Biochemist: The target is a cyclic nucleotide-binding domain-containing protein from Nocardioides.

Target sequence: MAKSDDVTARLTRVPRFADLSKRELEKVAKAGRLVHLPAQWSLMAETTPADKAYVLLAGTAEVRRQGTVVATVGAGDLIGEIGVLQKKLRTAAVVSTSELEVVHFTNEDLSRLAEEIPAFGRALEATAAAHDD

Starting minibinder: QRIRDMTEEELTRALARFLAKADLKREEGVEAAAEEIWERYKDELNVSREDFVNFAYVFAGESAYAIGRELARYMFYLLRQ

Backbone model:
Amino acid sequence: MAKSDDVTARLTRVPRFADLSKRELEKVAKAGRLVHLPAQWSLMAETTPADKAYVLLAGTAEVRRQGTVVATVGAGDLIGEIGVLQKKLRTAAVVSTSELEVVHFTNEDLSRLAEEIPAFGRALEATAAAHDD
Amino acid sequence: QRIRDMTEEELTRALARFLAKADLKREEGVEAAAEEIWERYKDELNVSREDFVNFAYVFAGESAYAIGRELARYMFYLLRQ
Repeated sequence: MAKSDDVTARLTRVPRFADLSKRELEKVAKAGRLVHLPAQWSLMAETTPADKAYVLLAGTAEVRRQGTVVATVGAGDLIGEIGVLQKKLRTAAVVSTSELEVVHFTNEDLSRLAEEIPAFGRALEATAAAHDD
Repeated sequence: QRIRDMTEEELTRALARFLAKADLKREEGVEAAAEEIWERYKDELNVSREDFVNFAYVFAGESAYAIGRELARYMFYLLRQ
């Protein structure tokens, strides 16, 4: 389980999670899966159901709408959380532009964690509000 | 047959046929299928069981062909490492 401890340590360093305790972050890390993705890999497609979200630990990705790059995301950013929290279809595609390390969450686990850990829910909500613009 | 002796399309089709027998809508079904694929090819792949299975899990809910294509592409990427 050294891998889970490493994920917890990396999540502790993410600024948006500063209000979570180490124990709370251990629960978050345990619910997620560390995934390594190559560059040029699709993390999600536009107009598909919101079934997952990612915390980006390393690397970069592009957010695209109708083929147009509208944003770039990097370490510390959340991907896909808006659709999960608001139960909406994806409004954008996300494609890696480097090798990535991400923590993958299912919709169900993300929702459960946000309810069980209020600080985590607030961190997700703050990011969602920032991206709506 | 070894991965290095196949085309990506040939591997995609082989994986899709195998995956078509699994319950791809359930987490346990995708994980079990991915583990069996890893066991078959692990001597050619430089990847842990956990990392391979976690990669496959990202595509849970997709068709057998779509998952097979993503895994085949990933496996060829791994061979080049």

Structural biologist: All structures and outcomes here are computed predictions, unverified by measurement.

Biochemist: Is the binder's Y57→F variant predicted to bind worse than the starting design?

Structural biologist: No, better, so it becomes the template, the best design so far. Either ring, on helix 3, lies against the target's R33, H104 and T106. The tyrosine hydroxyl has no evident partner there, so removing it may spare the cost of shielding a polar group from water.

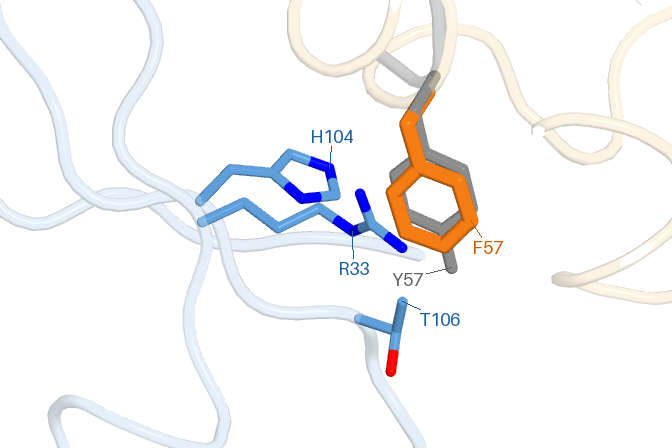
Y57→F beside target R33, H104 and T106, with the old side chain gray, the new one orange and target residues blue. Throughout, dashed lines are the polar contacts of just the one model drawn; the text counts only contacts that most of the models share.

Biochemist: Is F55→I, also on helix 3, a predicted improvement on the template?

Structural biologist: No, a large step backward. Phenylalanine spans the target's L37 and W41, while isoleucine reaches only L37. Binder F59 moves against W41, but binder F57 loses target H104 and E31 loses its salt bridge to target R33. A shorter, branched side chain seems unable to replace the ring.

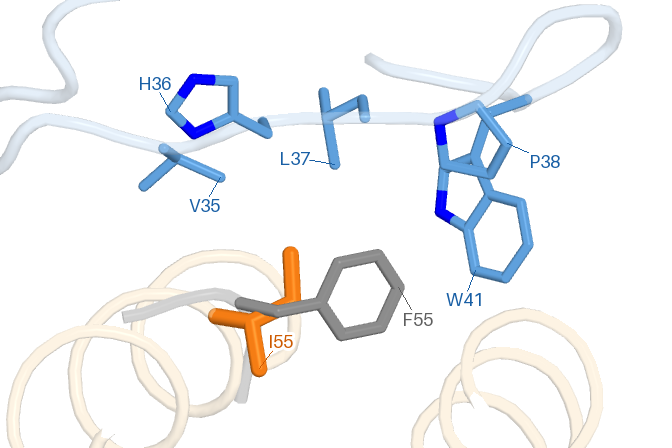
F55→I with target L37 and W41.

Biochemist: Should N54→M with Y74→M be considered a downgrade?

Structural biologist: Yes, a severe predicted downgrade. In the template, N54 hydrogen-bonds to the target's R33 and L34 backbone, while Y74, on helix 4, rests against target P38 and W41. Methionine offers neither an amide nor a ring, but this variant has no reliable pose, and the mutations' effects cannot be separated.

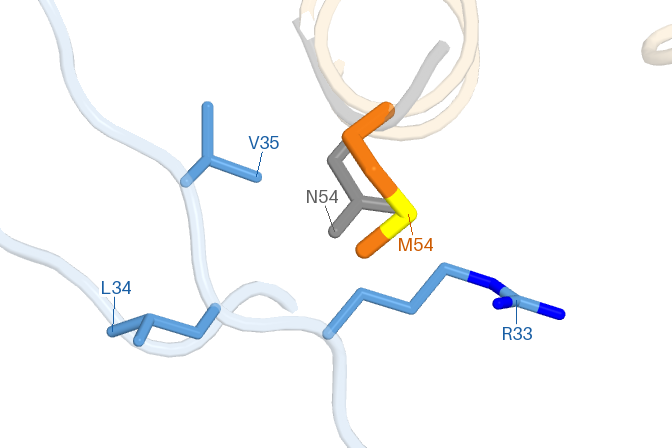
N54→M with target R33, L34 and V35.

Biochemist: Does A60→L with E70→N help or harm binding?

Structural biologist: It helps in the prediction, and both enter the template. Loop residue 60 goes from grazing target D51 to grazing T106. Residue 70, on helix 4, trades a hydrogen bond to target W41 for packing against it. Binder E62 gains a salt bridge to target K52, while R73 loses its bond to the target's Q40 backbone and Y74 leaves W41. Neither mutation can take the credit alone.

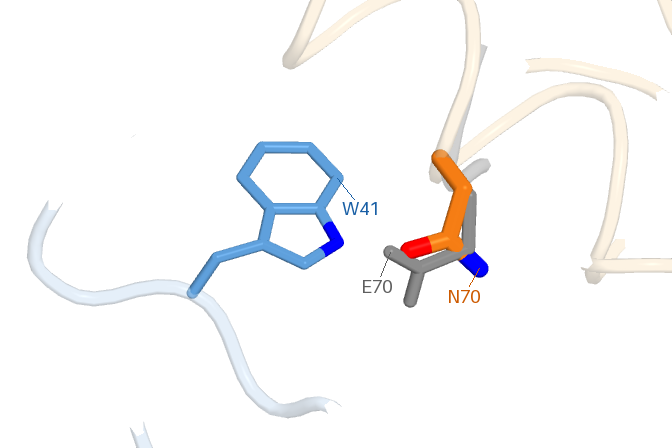
E70→N with target W41.

Biochemist: Where does F59→M stand relative to the template?

Structural biologist: Level in predicted binding, so the template stays. This helix 3 phenylalanine only brushes target W41, and methionine makes no lasting contact, though binder V58 now meets target Y54. The ring appears to contribute little.

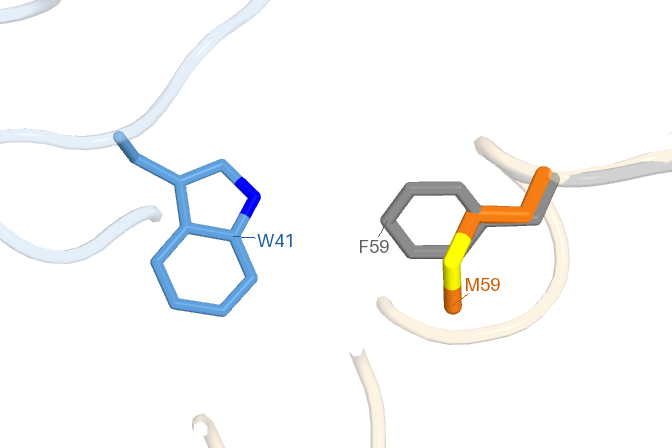
F59→M with target W41.

Biochemist: Is the E62→D variant expected to bind worse?

Structural biologist: No, they're comparable, and E62 stays. Shortening this loop residue loses the salt bridge to target K52 and leaves a negative charge near target D51. The bridge may be worth little beside that repulsion.

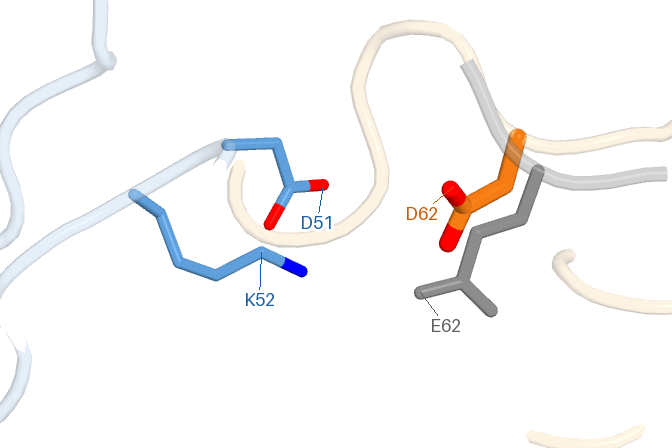
E62→D with target D51 and K52.

Biochemist: Is F55→Y an improvement?

Structural biologist: No, a predicted step backward. Tyrosine keeps target L37 but hydrogen-bonds to W41 instead of packing against it. Binder Y74 also loses target P38, and Y77 its bond to target E99. Together with the isoleucine result, this suggests a site that suits a wholly nonpolar ring.

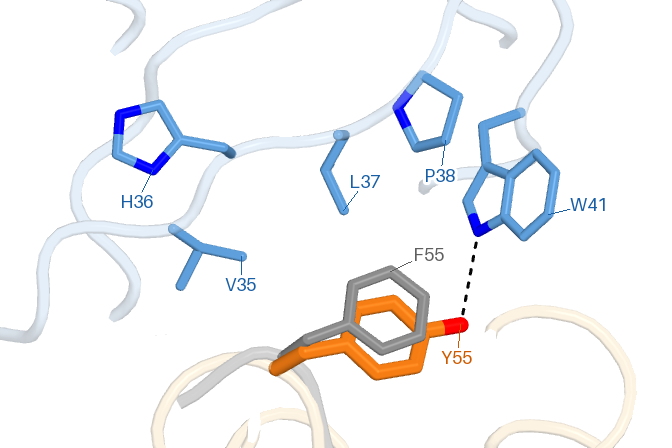
F55→Y with target L37, P38 and W41.

Biochemist: Would F57→Q count as a downgrade?

Structural biologist: No, essentially a lateral move in the model, and F57 stays. Glutamine still lies against target R33 but loses H104 and T106, while binder E31 and N54 lose their polar links to R33. The contacts don't explain why this costs so little, but a ring here seems optional.

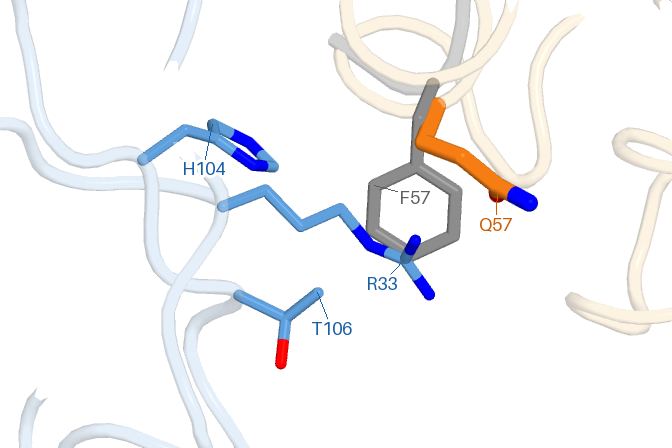
F57→Q with target R33, H104 and T106.

Biochemist: Plainly, does E50→K help or harm?

Structural biologist: Neither, as predicted, so E50 stays. This helix 3 glutamate lies against target K3 and forms a salt bridge with it, whereas lysine finds no stable partner. Tolerating a charge reversal suggests the pairing is dispensable.

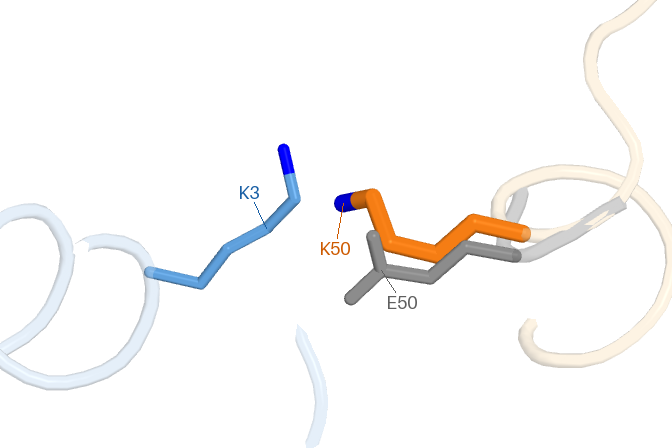
E50→K with target K3.

Biochemist: Where does E31→Y with R73→F stand?

Structural biologist: Far behind the template in predicted binding. On helix 2, tyrosine gives up E31's salt bridge to target R33 and finds no lasting replacement. On helix 4, residue 73 shifts from target W41 to Q40. Binder N70 picks up target S42 and E50 loses target K3, suggesting a displaced binder, though either mutation could be responsible.

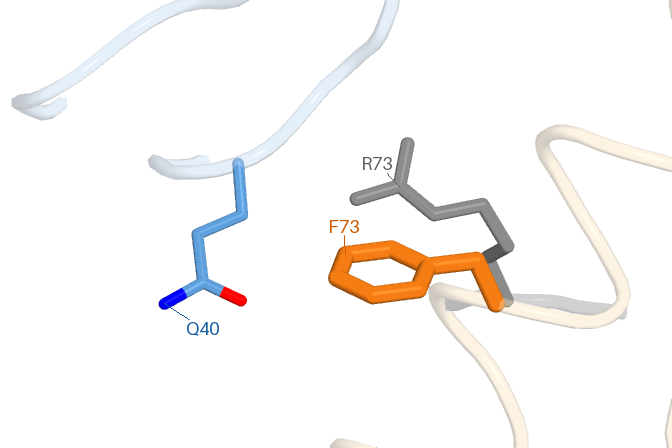
R73→F with target Q40, the old binder laid onto the new pose.

Biochemist: Is N54→D with N70→V worse than the template?

Structural biologist: Yes, predicted to be much worse. Aspartate forms salt bridges with target K3 and R33 but loses the hydrogen bond to the L34 backbone, perhaps because it lacks asparagine's donor group. Valine only skims target W41, and binder Y74 loses target P38. The new charge pairs don't rescue this combination.

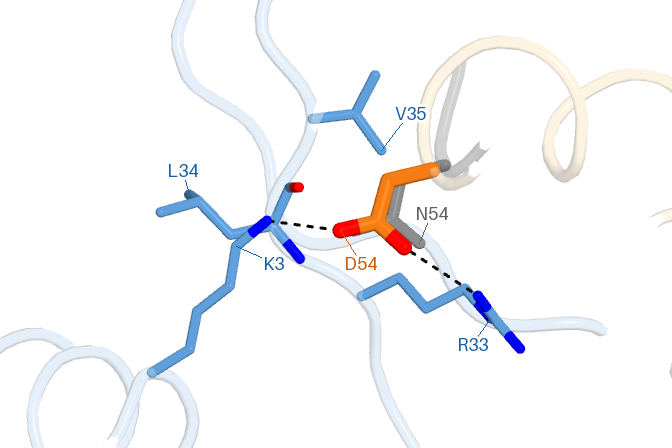
N54→D with target K3, R33 and L34.

Biochemist: Does Y74→I with Y77→Q improve on the template?

Structural biologist: No, the prediction is a major step backward, with no dependable pose. Both helix 4 tyrosines normally lie against target P38, and Y77 also hydrogen-bonds to target E99. Aromatic faces pack well on proline, so losing both plausibly removes an anchor, although their shares are unclear.

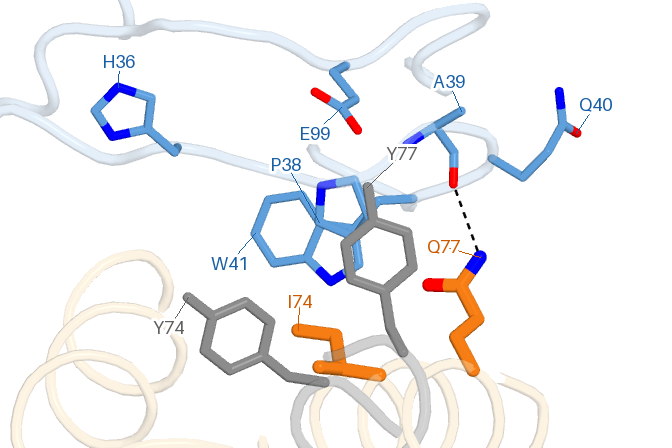
Y74→I and Y77→Q with target P38, W41 and E99.

Biochemist: Should I consider V58→P a downgrade?

Structural biologist: Yes, a predicted downgrade. Both residues touch target V35 and H104 and keep a backbone hydrogen bond to K52, so those contacts don't explain it. Proline may strain helix 3, since it lacks the backbone NH that helices use.

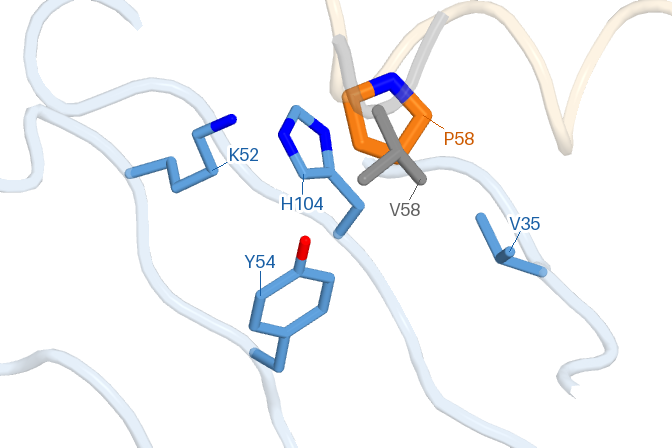
V58→P with target V35, K52 and H104.

Biochemist: Does E31→D help or harm?

Structural biologist: It helps predicted binding and joins the template. Aspartate keeps the salt bridge to target R33 without glutamate's packing against it, and binder D51 gains a bridge to target K3. The shorter side chain may hold its charge in place with less flexibility to lose.

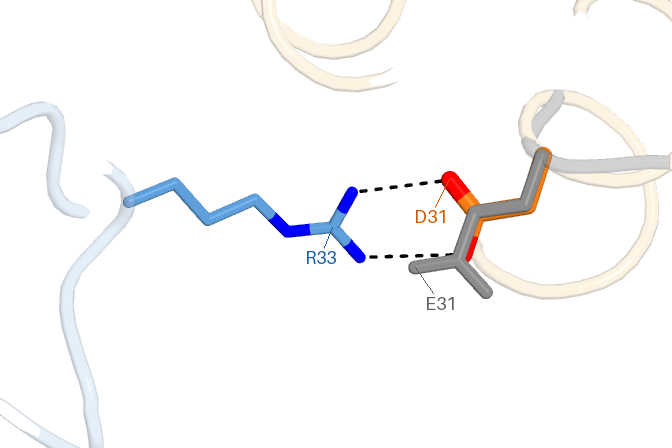
E31→D with target R33.

Biochemist: Where does F57→I with N70→E place?

Structural biologist: Behind the template, by prediction. Isoleucine retains target R33 but loses H104 and T106, and glutamate returns to hydrogen-bonding with target W41 instead of packing on it. Glutamine at 57 lost the same contacts with little effect, so those losses alone are a doubtful explanation, and either mutation may matter.

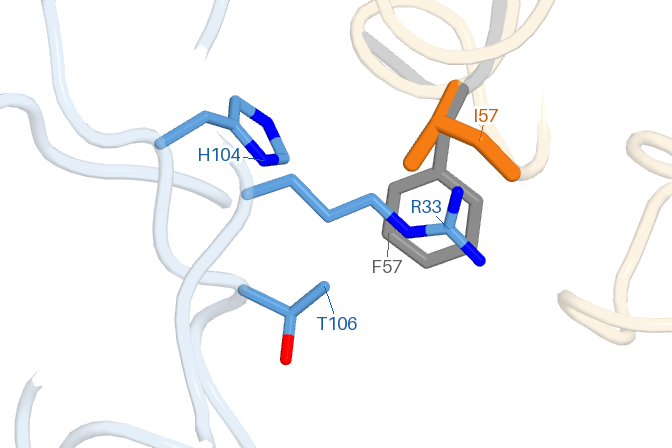
F57→I with target R33, H104 and T106.

Biochemist: Is the Y77→S variant worse at binding?

Structural biologist: Yes, far worse in the model. Serine reaches neither target P38 nor E99, and binder F57 also loses target T106. A hydroxyl alone appears insufficient: tyrosine's ring both covers the proline and carries the hydroxyl out to the glutamate.

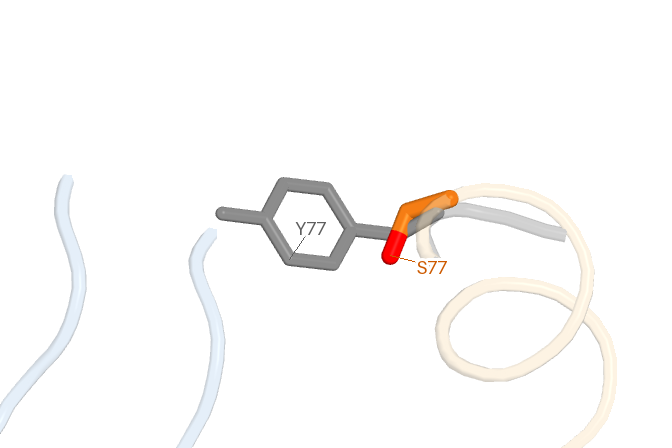
Y77→S, with the old binder laid onto the new pose.

Biochemist: Is N54→T an improvement?

Structural biologist: No, a large predicted setback. Threonine keeps the hydrogen bond to the target's L34 backbone but neither bonds to nor packs against R33. With the methionine and aspartate variants, this suggests that asparagine's amide has the reach and chemistry to engage both partners together.

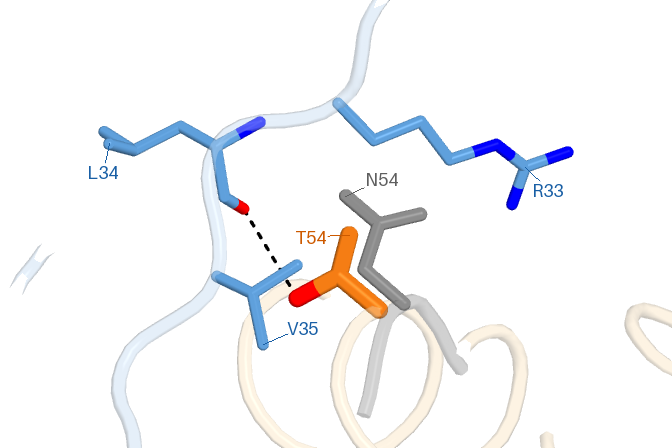
N54→T with target R33, L34 and V35.

Biochemist: Is V58→A a downgrade?

Structural biologist: Yes, it is expected to bind worse. Alanine keeps the backbone bond to target K52 but falls short of V35 and H104. New hydrogen bonds from binder N70 and R73 to target W41 and the Q40 backbone don't compensate. Valine seems to supply nonpolar bulk that alanine lacks, without proline's backbone constraint.

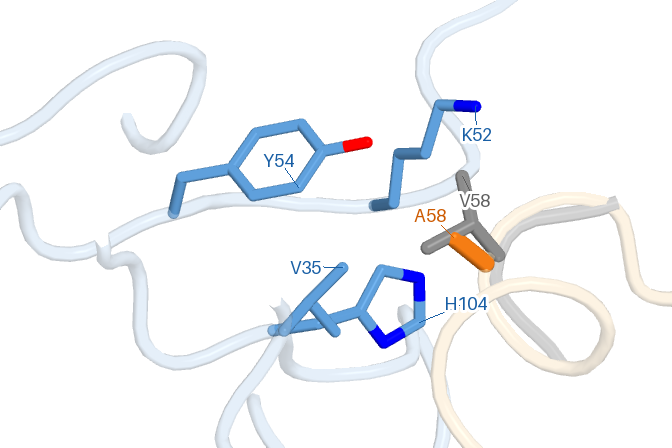
V58→A with target V35, K52 and H104.

Biochemist: Does E50→I with V53→I help or harm?

Structural biologist: Neither, by prediction, so the template stands. I50 loses the salt bridge and merely grazes target K3, while residue 53, also on helix 3, only brushes target R33 in either form. Both look peripheral.

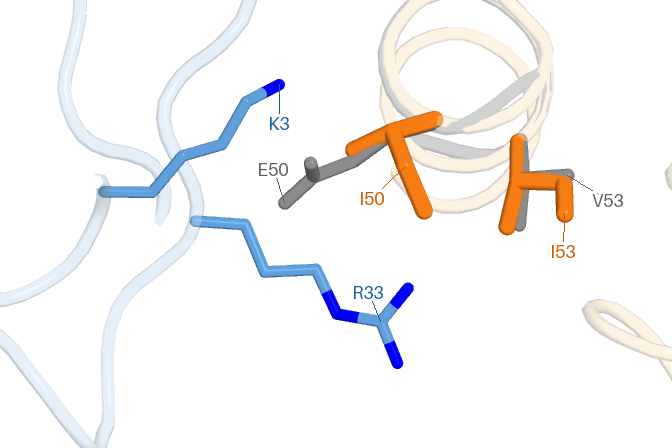
E50→I and V53→I with target K3 and R33.

Biochemist: Which design is best overall?

Structural biologist: The template carrying E31→D, Y57→F, A60→L and E70→N. It is predicted to bind far better than the starting design, with a confidently modelled interface.

Final sequence: QRIRDMTEEELTRALARFLAKADLKREEGVDAAAEEIWERYKDELNVSREDFVNFAFVFLGESAYAIGRNLARYMFYLLRQ

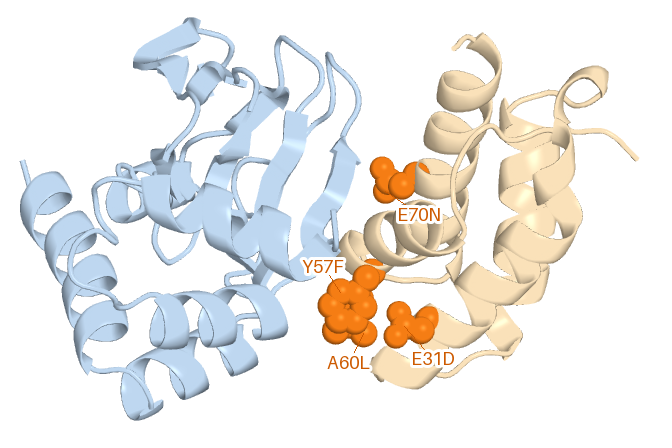
The final complex, target pale blue and binder pale orange, with side chains that differ from the start as orange spheres.

Biochemist: What does this target want from a binder?

Structural biologist: Along the target's strands, the predictions favor asparagine at binder position 54 to link R33 and the L34 backbone, a short acid at 31 facing R33, and valine at 58 against V35 and H104. At 57, phenylalanine is preferred to tyrosine, though glutamine is tolerated.

Around the target's L37, P38 and W41, they favor aromatic packing: phenylalanine at binder position 55, and tyrosine at 77, which also reaches target E99. Y74 and R73 are worth keeping, and L60 with N70 is favored, although these are only ever changed in pairs. Binder positions 50, 53, 59 and 62 appear forgiving.

The predictions argue against shrinking 58 or 77, putting proline at 58, replacing N54, and either removing the ring at 55 or adding a hydroxyl to it.